Client: My target is a bacterial MepB family protein, and my binder is an antibody Fv.

Target: MIAIPNFLYKTNELVFNKLGLEIKSISLEKESADYNPCQLLLNEKKALFRTAKITPTKTGQFVTLWKRIPKGPIAPFAIEDNFDLVIINTETENHFGQFVFPKSILIEKGIFSTALKEGKRAIRVYPPWDKTTSKQAQQTQQWQLKYFMVIPFEKDVASQLYF

Starting design: VH: EVQLVQSGAEVKKPGSSVKVSCKASGGSLRKYLISWVRQAPGQGLEWMGGIILLIDTTNYAQKFQGRVTITADESTSTAYMELSSLRSEDTAVYYCARFALGAYASKEDGPSWGQGTLVTVSS VL: NFMLTQPHSVSESPGKTVTISCTRSSGSIGNNWVYWYQQRPGSAPTTVIYLNNNRPSGVPDRFSGSIDSSSNSASLTISGLKTEDEADYYCQSGGDSSVEMVFGGGTKLTVL

Predicted starting complex, target first:
């Protein structure tokens, strides 16, 4: 029997259980606790989980996405890291949703490291309720929203993201 | 240790096609970038295109768009580059190179290069 | 799209130090990893620097790579030059996609 952390209870009830995704294991990460970092095994899918944070002066929500090299510095995640997807919850007083990013789009967008480009240690995500005004933020929001669902979700949308 | 072994030299007529192979002995292609680079006589290195199988991504240099096709067969650990509508200026040595990605790069000694394949285009 | 510019040739005496520059025309040099290749006549390229400043096994520590944000360039430095270092040297950076590569024009190093 797996103890579910408080920060996952809502997601487990409103998303995973409704999609038939059982949390087989949870590994809490020691650092960056403000972003609820953990690794999940959902049936046979390996996922990185984060909760993004609203910051006072910028549109969108900030989230760290890095690993600690043993006895070394922090580093971006990379193509060979054994995860299928990255789940980033977003929440305001009035809104709840999540991004479900397959590893492939994070590689394509330069977030996970490749042989040609160092990835990123943190990103900003733009749910549909965050109004972007700069060209760069608008372009980022445009591709990110292809991997976004509101909660409660439409079953077809959720199925495309998780299956 | 991984070695990249390319197919042998070829002599081709203008207007024909050539398909060069690059086999990774003792290794996989899936978690790597496979890049194709050519060098005409007395000239520098010129990128033609590359493939990452893991994310099903292929990209070609604009100069070769429409004439080059890069594919790979995971089961044989072999990548291919096909260049069509050959011209005399396509005479060059064609190289493949394999780039480790992410943490593999920190463990490996940088990209491996194939030995090169001379393609001569003459009438 | 951007270009990488290298000097066409450099020369220096045995025992001295040479630096080969690789200047990026637009966008930051730090956006992408830089690689350096050595090519002797009639041979395939070999890697002497990968991921900006790492040396493969077997490459002497007198070879080093660096990045200079202020000049928007990468550099290959070879100290204690030996006649065997005489070769063509290419820098290479990643481009705008996860697959795209950009090569410098190459530098012929002569050791007098």
């Amino acid at each position: 029997m797996i103890a579910i952390p408080n920060f996952l209870y809502k997601t487990n009830e409103l998303v995973f259980n409704k999609l038939g995704l059982e949390i087989k294991s949870i590994s809490l990460e020691k650092e960056s606790a403000d972003y609820n970092p953990c690794q999940l095994l959902l049936n046979e899918k390996k996922a990185l989980f984060r909760t993004a944070k609203i910051t006072p002066t910028k549109t969108g929500q900030f989230v760290t996405l890095w690993k600690r090299i043993p006895k070394g510095p922090i580093a971006p995640f990379a193509i060979e890291d054994n995860f299928d997807l990255v789940i980033i919850n977003t929440e305001t007083e009035n809104h709840f949703g999540q991004f479900v990013f397959p590893k492939s789009i994070l590689i394509e967008k330069g977030i996970f490291s490749t042989a040609l480009k160092e990835g990123k240690r943190a990103i900003r995500v733009y749910p549909p309720w965050d109004k972007t005004t700069s060209k760069q933020a608008q372009q980022t929001q445009q591709w990110q929203l292809k991997y976004f669902m509101v909660i409660p979700f439409e079953k077809d949308v959720a199925s495309q993201l998780y299956f | 240790e991984v070695q990249l072994v390319q197919s042998g030299a070829e002599v081709k007529k203008p207007g024909s096609s050539v398909k060069v192979s690059c086999k990774a002995s003792g290794g996989s292609l899936r978690k790597y970038l496979i890049s194709w680079v050519r060098q005409a006589p007395g000239q520098g290195l010129e990128w033609m295109g590359g493939i990452i199988l893991l994310i099903d991504t292929t990209n070609y240099a604009q100069k070769f768009q429409g004439r080059v096709t890069i594919t790979a067969d995971e089961s044989t650990s072999t990548a291919y580059m096909e260049l069509s509508s050959l011209r005399s200026e396509d005479t060059a040595v064609y190289y493949c190179a394999r780039f480790a990605l992410g943490a593999y790069a920190s463990k490996e000694d940088g990209p491996s290069w194939g030995q090169g394949t001379l393609v001569t285009v003459s009438s | 799209n951007f270009m990488l510019t290298q000097p066409h040739s450099v020369s220096e005496s045995p025992g001295k130090t040479v630096t080969i520059s690789c200047t990026r025309s637009s966008g930051s040099i730090g956006n992408n990893w830089v690689y350096w290749y050595q090519q002797r006549p009639g041979s395939a390229p070999t890697t002497v620097i990968y991921l900006n400043n790492n040396r493969p096994s077997g490459v002497p520590d007198r070879f080093s790579g660096s990045i200079d944000s202020s000049s928007n360039s990468a550099s290959l430095t070879i100290s204690g030059l030996k006649t065997e270092d005489e070769a063509d040297y290419y820098c290479q950076s990643g481009g705008d996609s996860s697959v795209e590569m950009v090569f410098g024009g190459g530098t012929k190093l002569t050791v007098l």

How does the antibody sit?

Consultant: All structures and effects here come from computational prediction, not measurement. Numbering runs sequentially along each chain.

The target loop from Thr114 to Glu118 is central. Light-chain Trp33 lies along it, hydrogen bonding to its backbone, as does light-chain Tyr35. Heavy-chain Leu33 and light-chain Met101 meet target Leu116, and heavy-chain Phe99 meets target Ala115. Nearby, heavy-chain Ile52, Leu54 and Leu101 gather around target Ile79, heavy-chain Ile55 rests on target Ser104 and Ile107, and the backbone of heavy-chain Gly102 hydrogen bonds to target Glu80.

Client: Would light-chain Asn32Trp be worth keeping?

Consultant: No, predicted binding declines sharply. This CDR-L1 asparagine only grazes target Leu116 and Lys117, and with tryptophan the antibody cannot be placed reliably. There may be too little room for an indole beside that loop.

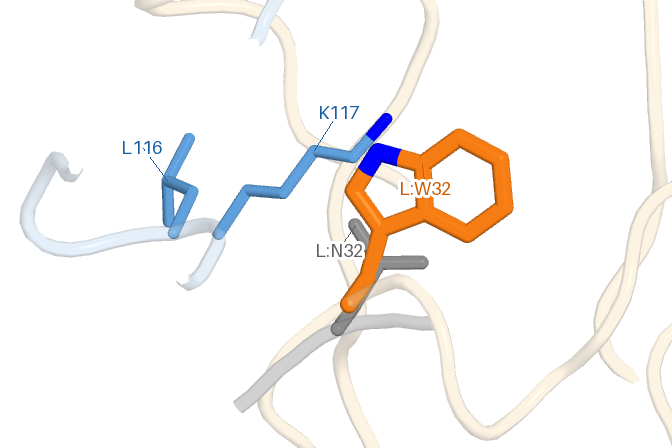
Light-chain Asn32Trp, with the old side chain gray, the new one orange, and target Leu116 and Lys117 blue. Only one of the repeated predictions is pictured each time, with dashes for its possible hydrogen bonds; only those that persist from model to model count as bonds in the text.

Client: Does light-chain Asn31Glu make the binder stick better?

Consultant: No, predicted binding stays roughly level, so the parent sequence stands. Asparagine brushes target Lys117, while glutamate brushes both Lys117 and Glu118. Attraction to one may offset repulsion from the other.

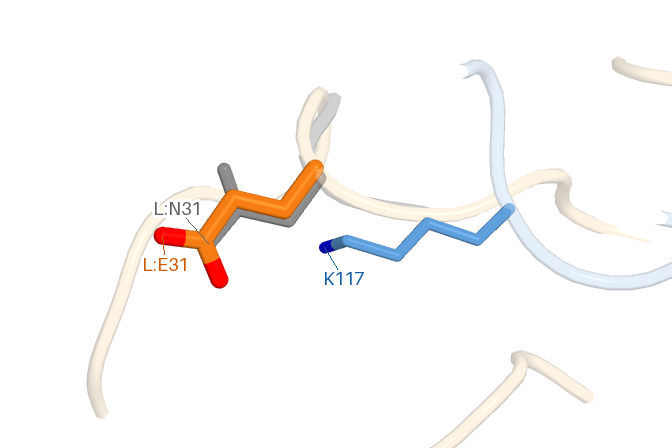
Light-chain Asn31Glu beside target Lys117.

Client: Tell me if heavy-chain Ala103Tyr compromises binding.

Consultant: Yes, it is predicted to. This CDR-H3 alanine sits at the fringe of target Glu80, and the tyrosine candidate has no dependable bound arrangement. A large ring is perhaps hard to accommodate here.

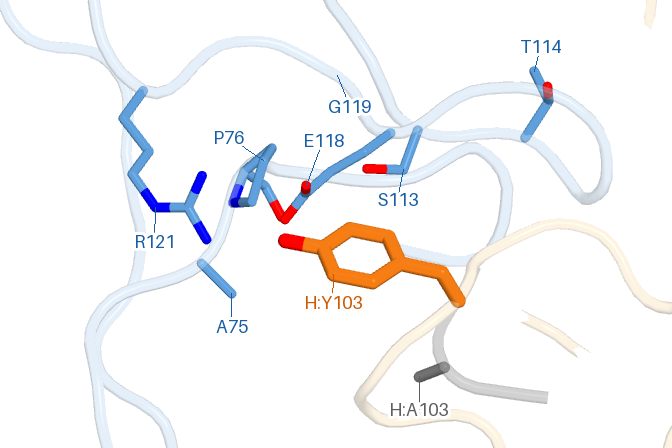
Heavy-chain Ala103Tyr laid onto the earlier pose, with target Ala75, Pro76, Ser113, Thr114 and Glu118 among the residues drawn.

Client: Rate light-chain Asn32Lys: helps, hurts, or neutral?

Consultant: It hurts predicted binding. The asparagine's faint contact with target Leu116 and Lys117 gives way to an uncertain placement. Repulsion from that lysine could contribute, but size is what this replacement shares with tryptophan.

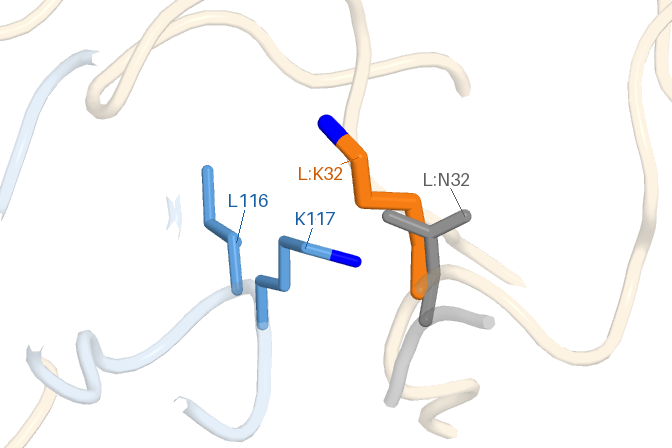
Light-chain Asn32Lys with target Leu116 and Lys117.

Client: If heavy-chain Leu54Trp were adopted, would it be worth keeping?

Consultant: Not especially; modelled binding barely changes. Either side chain covers target Ile79 from CDR-H2, so leucine seems to supply enough hydrophobic surface. The backbone hydrogen bond to target Glu80 shifts from heavy-chain Gly102 to Ala105, and heavy-chain Phe99 leaves target Ala115.

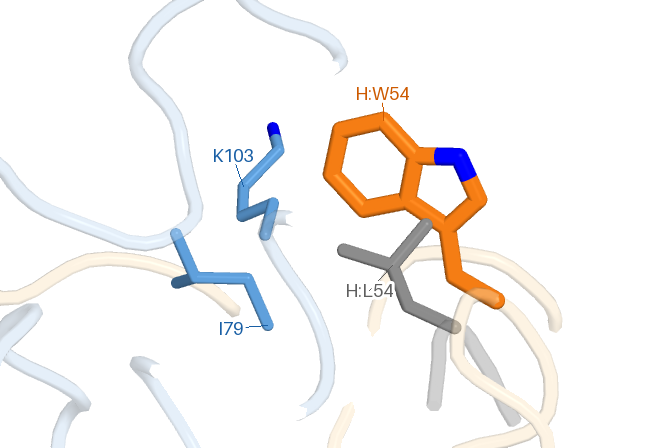
Heavy-chain Leu54Trp with target Ile79 and Lys103.

Client: In your view, does light-chain Asn31Tyr improve the grip?

Consultant: No, it makes predicted binding worse. The asparagine only skims target Lys117, and the candidate's position on the target is uncertain. Glutamate is tolerated here, and the contacts do not explain why tyrosine is not.

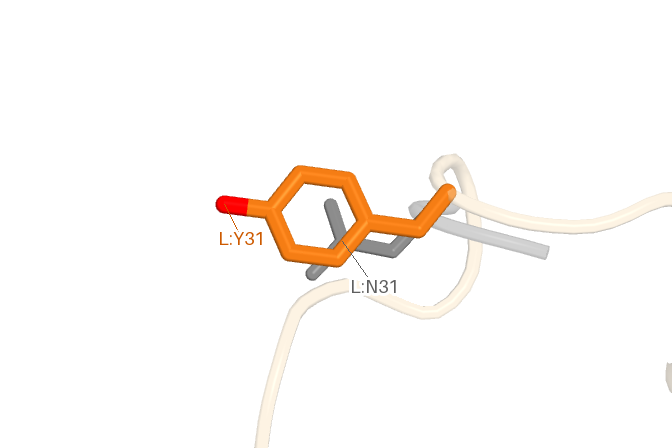
Light-chain Asn31Tyr, with no target residue near enough to draw.

Client: Does heavy-chain Tyr104Val compromise binding?

Consultant: No, predicted binding is about the same, and the starting design remains the parent sequence. In that design the tyrosine has no consistent target contact, and valine only just reaches target Ile69 and Ala75, so little seems lost or gained.

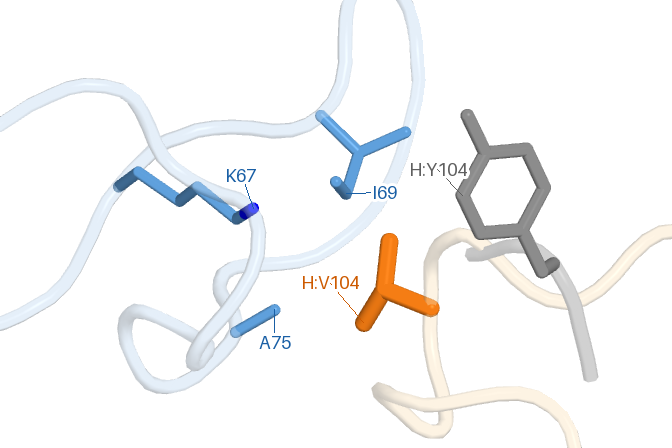
Heavy-chain Tyr104Val, with the old binder laid onto the new pose near target Lys67, Ile69 and Ala75.

Client: How would you rate heavy-chain Leu101Arg?

Consultant: It helps predicted binding greatly. Leucine lies against target Ile79, whereas arginine lies against target Glu80, which heavy-chain Lys31 now meets too. A long, positive side chain plausibly suits this acidic spot better than a hydrophobic one. This candidate becomes the parent sequence.

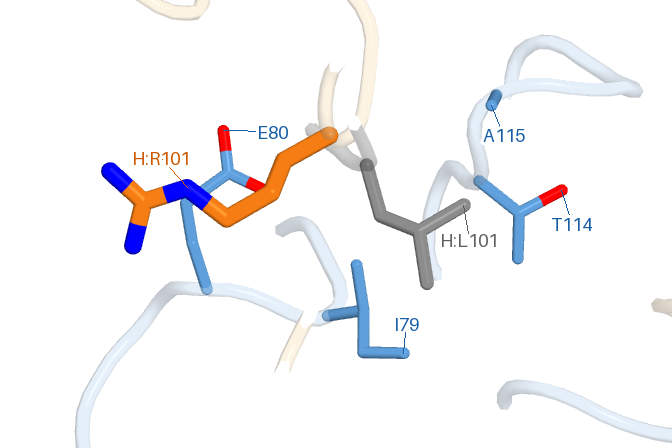
Heavy-chain Leu101Arg with target Ile79, Glu80, Thr114 and Ala115.

Client: Would light-chain Ser98Gly be worth adopting?

Consultant: No, computed binding declines. The CDR-L3 serine lightly touches target Ile107, Thr114 and Leu116. Glycine makes backbone hydrogen bonds to the first two, and CDR-H3 gains contacts as well. However, heavy-chain Arg101 and Lys31 lose their hold on target Glu80, and heavy-chain Leu54 leaves target Ile79. Those losses may outweigh the new bonds.

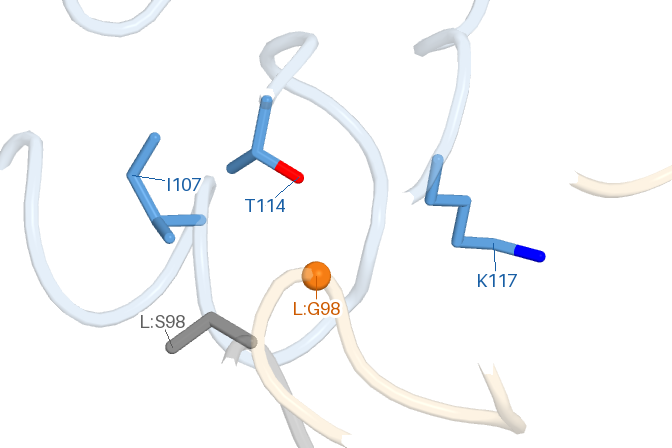
Light-chain Ser98Gly with target Ile107, Thr114 and Lys117.

Client: Does light-chain Gly94Val make it stick better?

Consultant: No, predicted binding is far worse. This CDR-L3 glycine is just within reach of target Leu116, and valine leaves no trustworthy pose. A branched side chain may crowd the site or disturb a backbone shape that glycine permits.

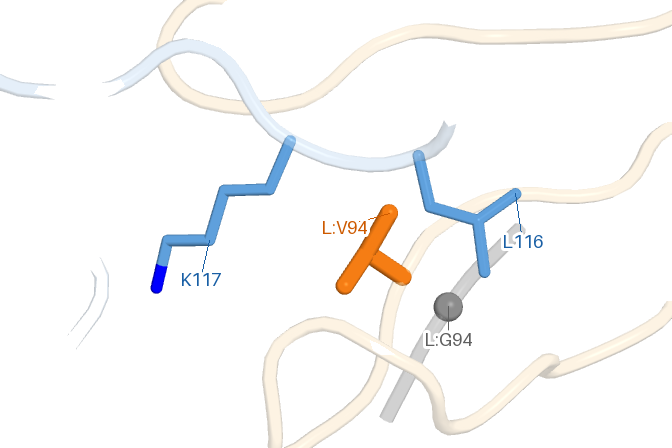
Light-chain Gly94Val with target Leu116 and Lys117.

Client: Tell me whether light-chain Met101Leu compromises binding.

Consultant: It doesn't; it strengthens predicted binding. In the current parent sequence, methionine makes only glancing contact with target Leu116. Leucine settles against that residue, and heavy-chain Phe99 joins it. The compact, branched shape probably fits this hydrophobic cluster better. The replacement is carried forward alongside heavy-chain Arg101.

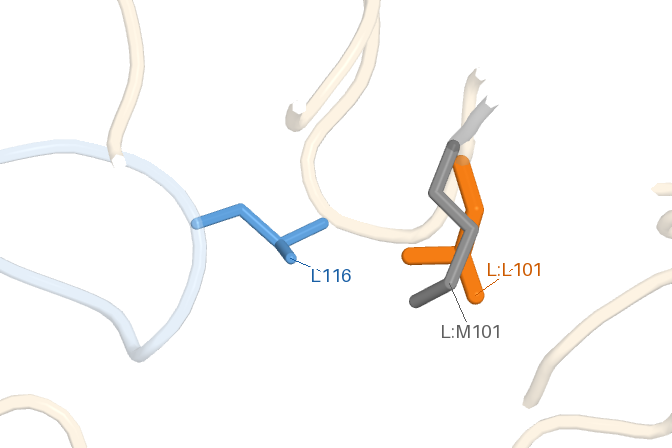
Light-chain Met101Leu beside target Leu116.

Client: Rate heavy-chain Ala103Ser: helps, hurts, or neutral?

Consultant: Neutral in the predictions, so alanine stays. Where alanine hardly reaches target Glu80, serine hydrogen bonds to it through both backbone and side chain. These bonds may merely repay the cost of displacing water. Taken with the tyrosine result, this suggests a position suited to small residues.

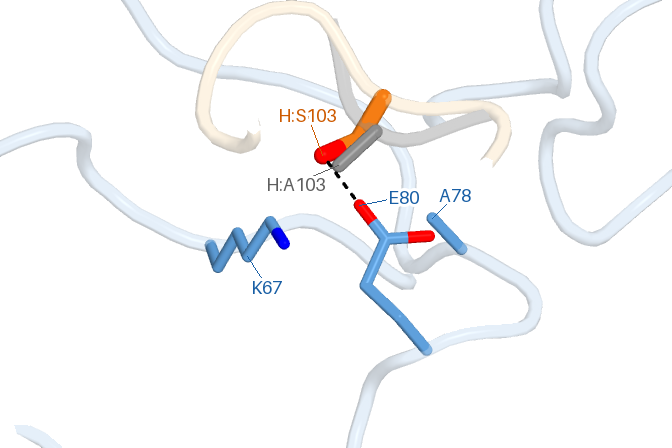
Heavy-chain Ala103Ser with target Lys67, Ala78 and Glu80.

Client: If light-chain Asn32Tyr were adopted, should it stay?

Consultant: No, modelled binding falls. Tyrosine keeps the asparagine's slight contact with target Leu116 but not with Lys117. Heavy-chain Phe99 loses target Leu116, although heavy-chain Tyr104 gains target Ile69 and light-chain Trp33 gains target Ala115. Tryptophan, lysine and tyrosine all do worse than asparagine, which points to limited space.

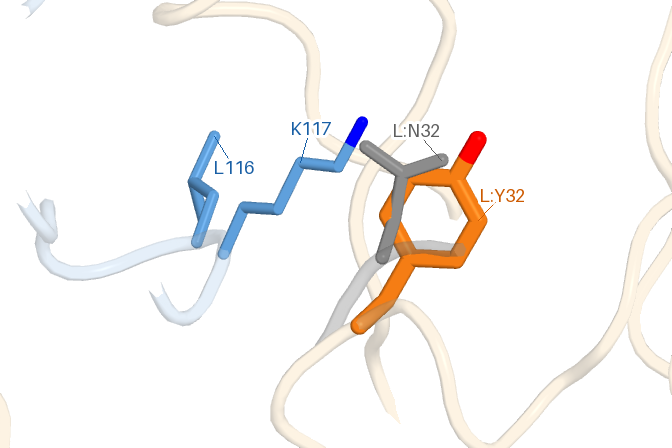
Light-chain Asn32Tyr with target Leu116 and Lys117.

Client: Does heavy-chain Gly102Ser make the antibody hold on better?

Consultant: Yes, it improves predicted binding and joins the parent sequence. Glycine offers target Glu80 a backbone hydrogen bond; serine uses its hydroxyl instead, while nestling against target Ser113 and Thr114.

Heavy-chain Arg101 also gains a backbone-to-backbone bond with target Ala115, heavy-chain Tyr104 meets target Ser113, and the heavy-chain Ala105 backbone bonds to target Glu80. Light-chain Trp33 loses its bond to target Thr114. The small polar side chain may help seat CDR-H3 between the two target loops.

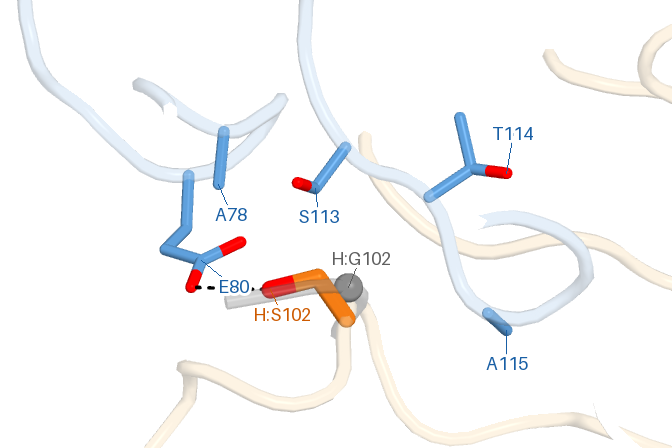
Heavy-chain Gly102Ser with target Ala78, Glu80, Ser113, Thr114 and Ala115.

Client: Tell me if heavy-chain Tyr104Asp compromises binding.

Consultant: Yes, binding is expected to weaken. In this parent sequence, tyrosine rests on target Ala75, Pro76, Ser113 and Glu118 and hydrogen bonds to the last. Aspartate holds no lasting contact, and heavy-chain Ala105 loses target Glu80. A short, negative side chain probably fits poorly near these glutamates. The neutral valine result comes from a design where the ring is not engaged, so charge and lost packing cannot be separated.

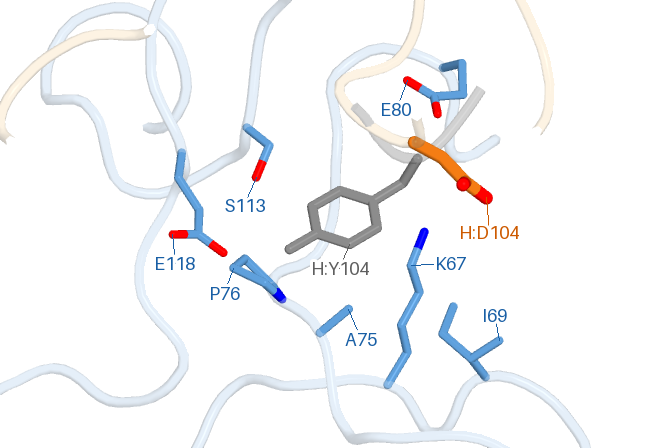
Heavy-chain Tyr104Asp with target residues including Ala75, Pro76, Glu80, Ser113 and Glu118.

Client: Which candidate ranks highest overall?

Consultant: The one combining heavy-chain Leu101Arg/Gly102Ser with light-chain Met101Leu. It is predicted to bind far better than the starting design, and its interface is modelled with confidence.

Its sequence: VH: EVQLVQSGAEVKKPGSSVKVSCKASGGSLRKYLISWVRQAPGQGLEWMGGIILLIDTTNYAQKFQGRVTITADESTSTAYMELSSLRSEDTAVYYCARFARSAYASKEDGPSWGQGTLVTVSS VL: NFMLTQPHSVSESPGKTVTISCTRSSGSIGNNWVYWYQQRPGSAPTTVIYLNNNRPSGVPDRFSGSIDSSSNSASLTISGLKTEDEADYYCQSGGDSSVELVFGGGTKLTVL

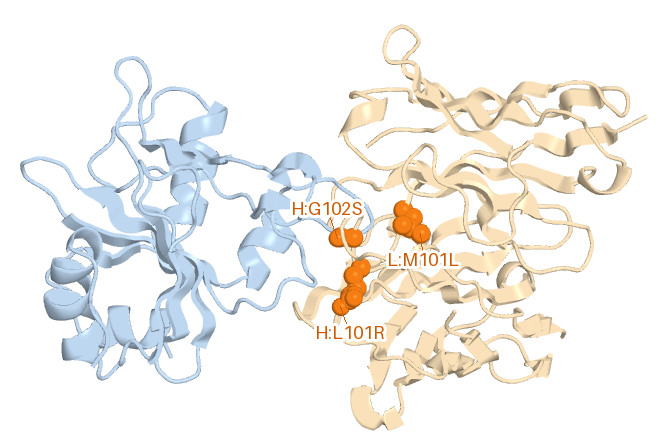
The whole final complex, with the target pale blue, the binder pale orange, and side chains differing from the start as orange spheres.

Client: What does this target want from a binder?

Consultant: The predictions favor hydrophobic side chains around target Leu116: heavy-chain Leu33 and Phe99, and light-chain Trp33 and Leu101, with light-chain Tyr35 bonding to the neighboring backbone. Heavy-chain Leu54 and Ile55 similarly cover target Ile79 and Ile107.

Around target Glu80 they favor a long, positive residue at heavy-chain 101 and a small hydrogen bond donor at heavy-chain 102, with heavy-chain Tyr104 covering the adjacent surface. Heavy-chain Lys31 ends up near the like-charged target Lys103, a possible liability that no candidate tests.

They disfavor larger residues at light-chain 32 and 94, tyrosine at light-chain 31 or heavy-chain 103, glycine at light-chain 98, and aspartate at heavy-chain 104. Extra hydrogen bonds alone do not assure a predicted gain; the favored designs hold target Glu80 and Leu116 together.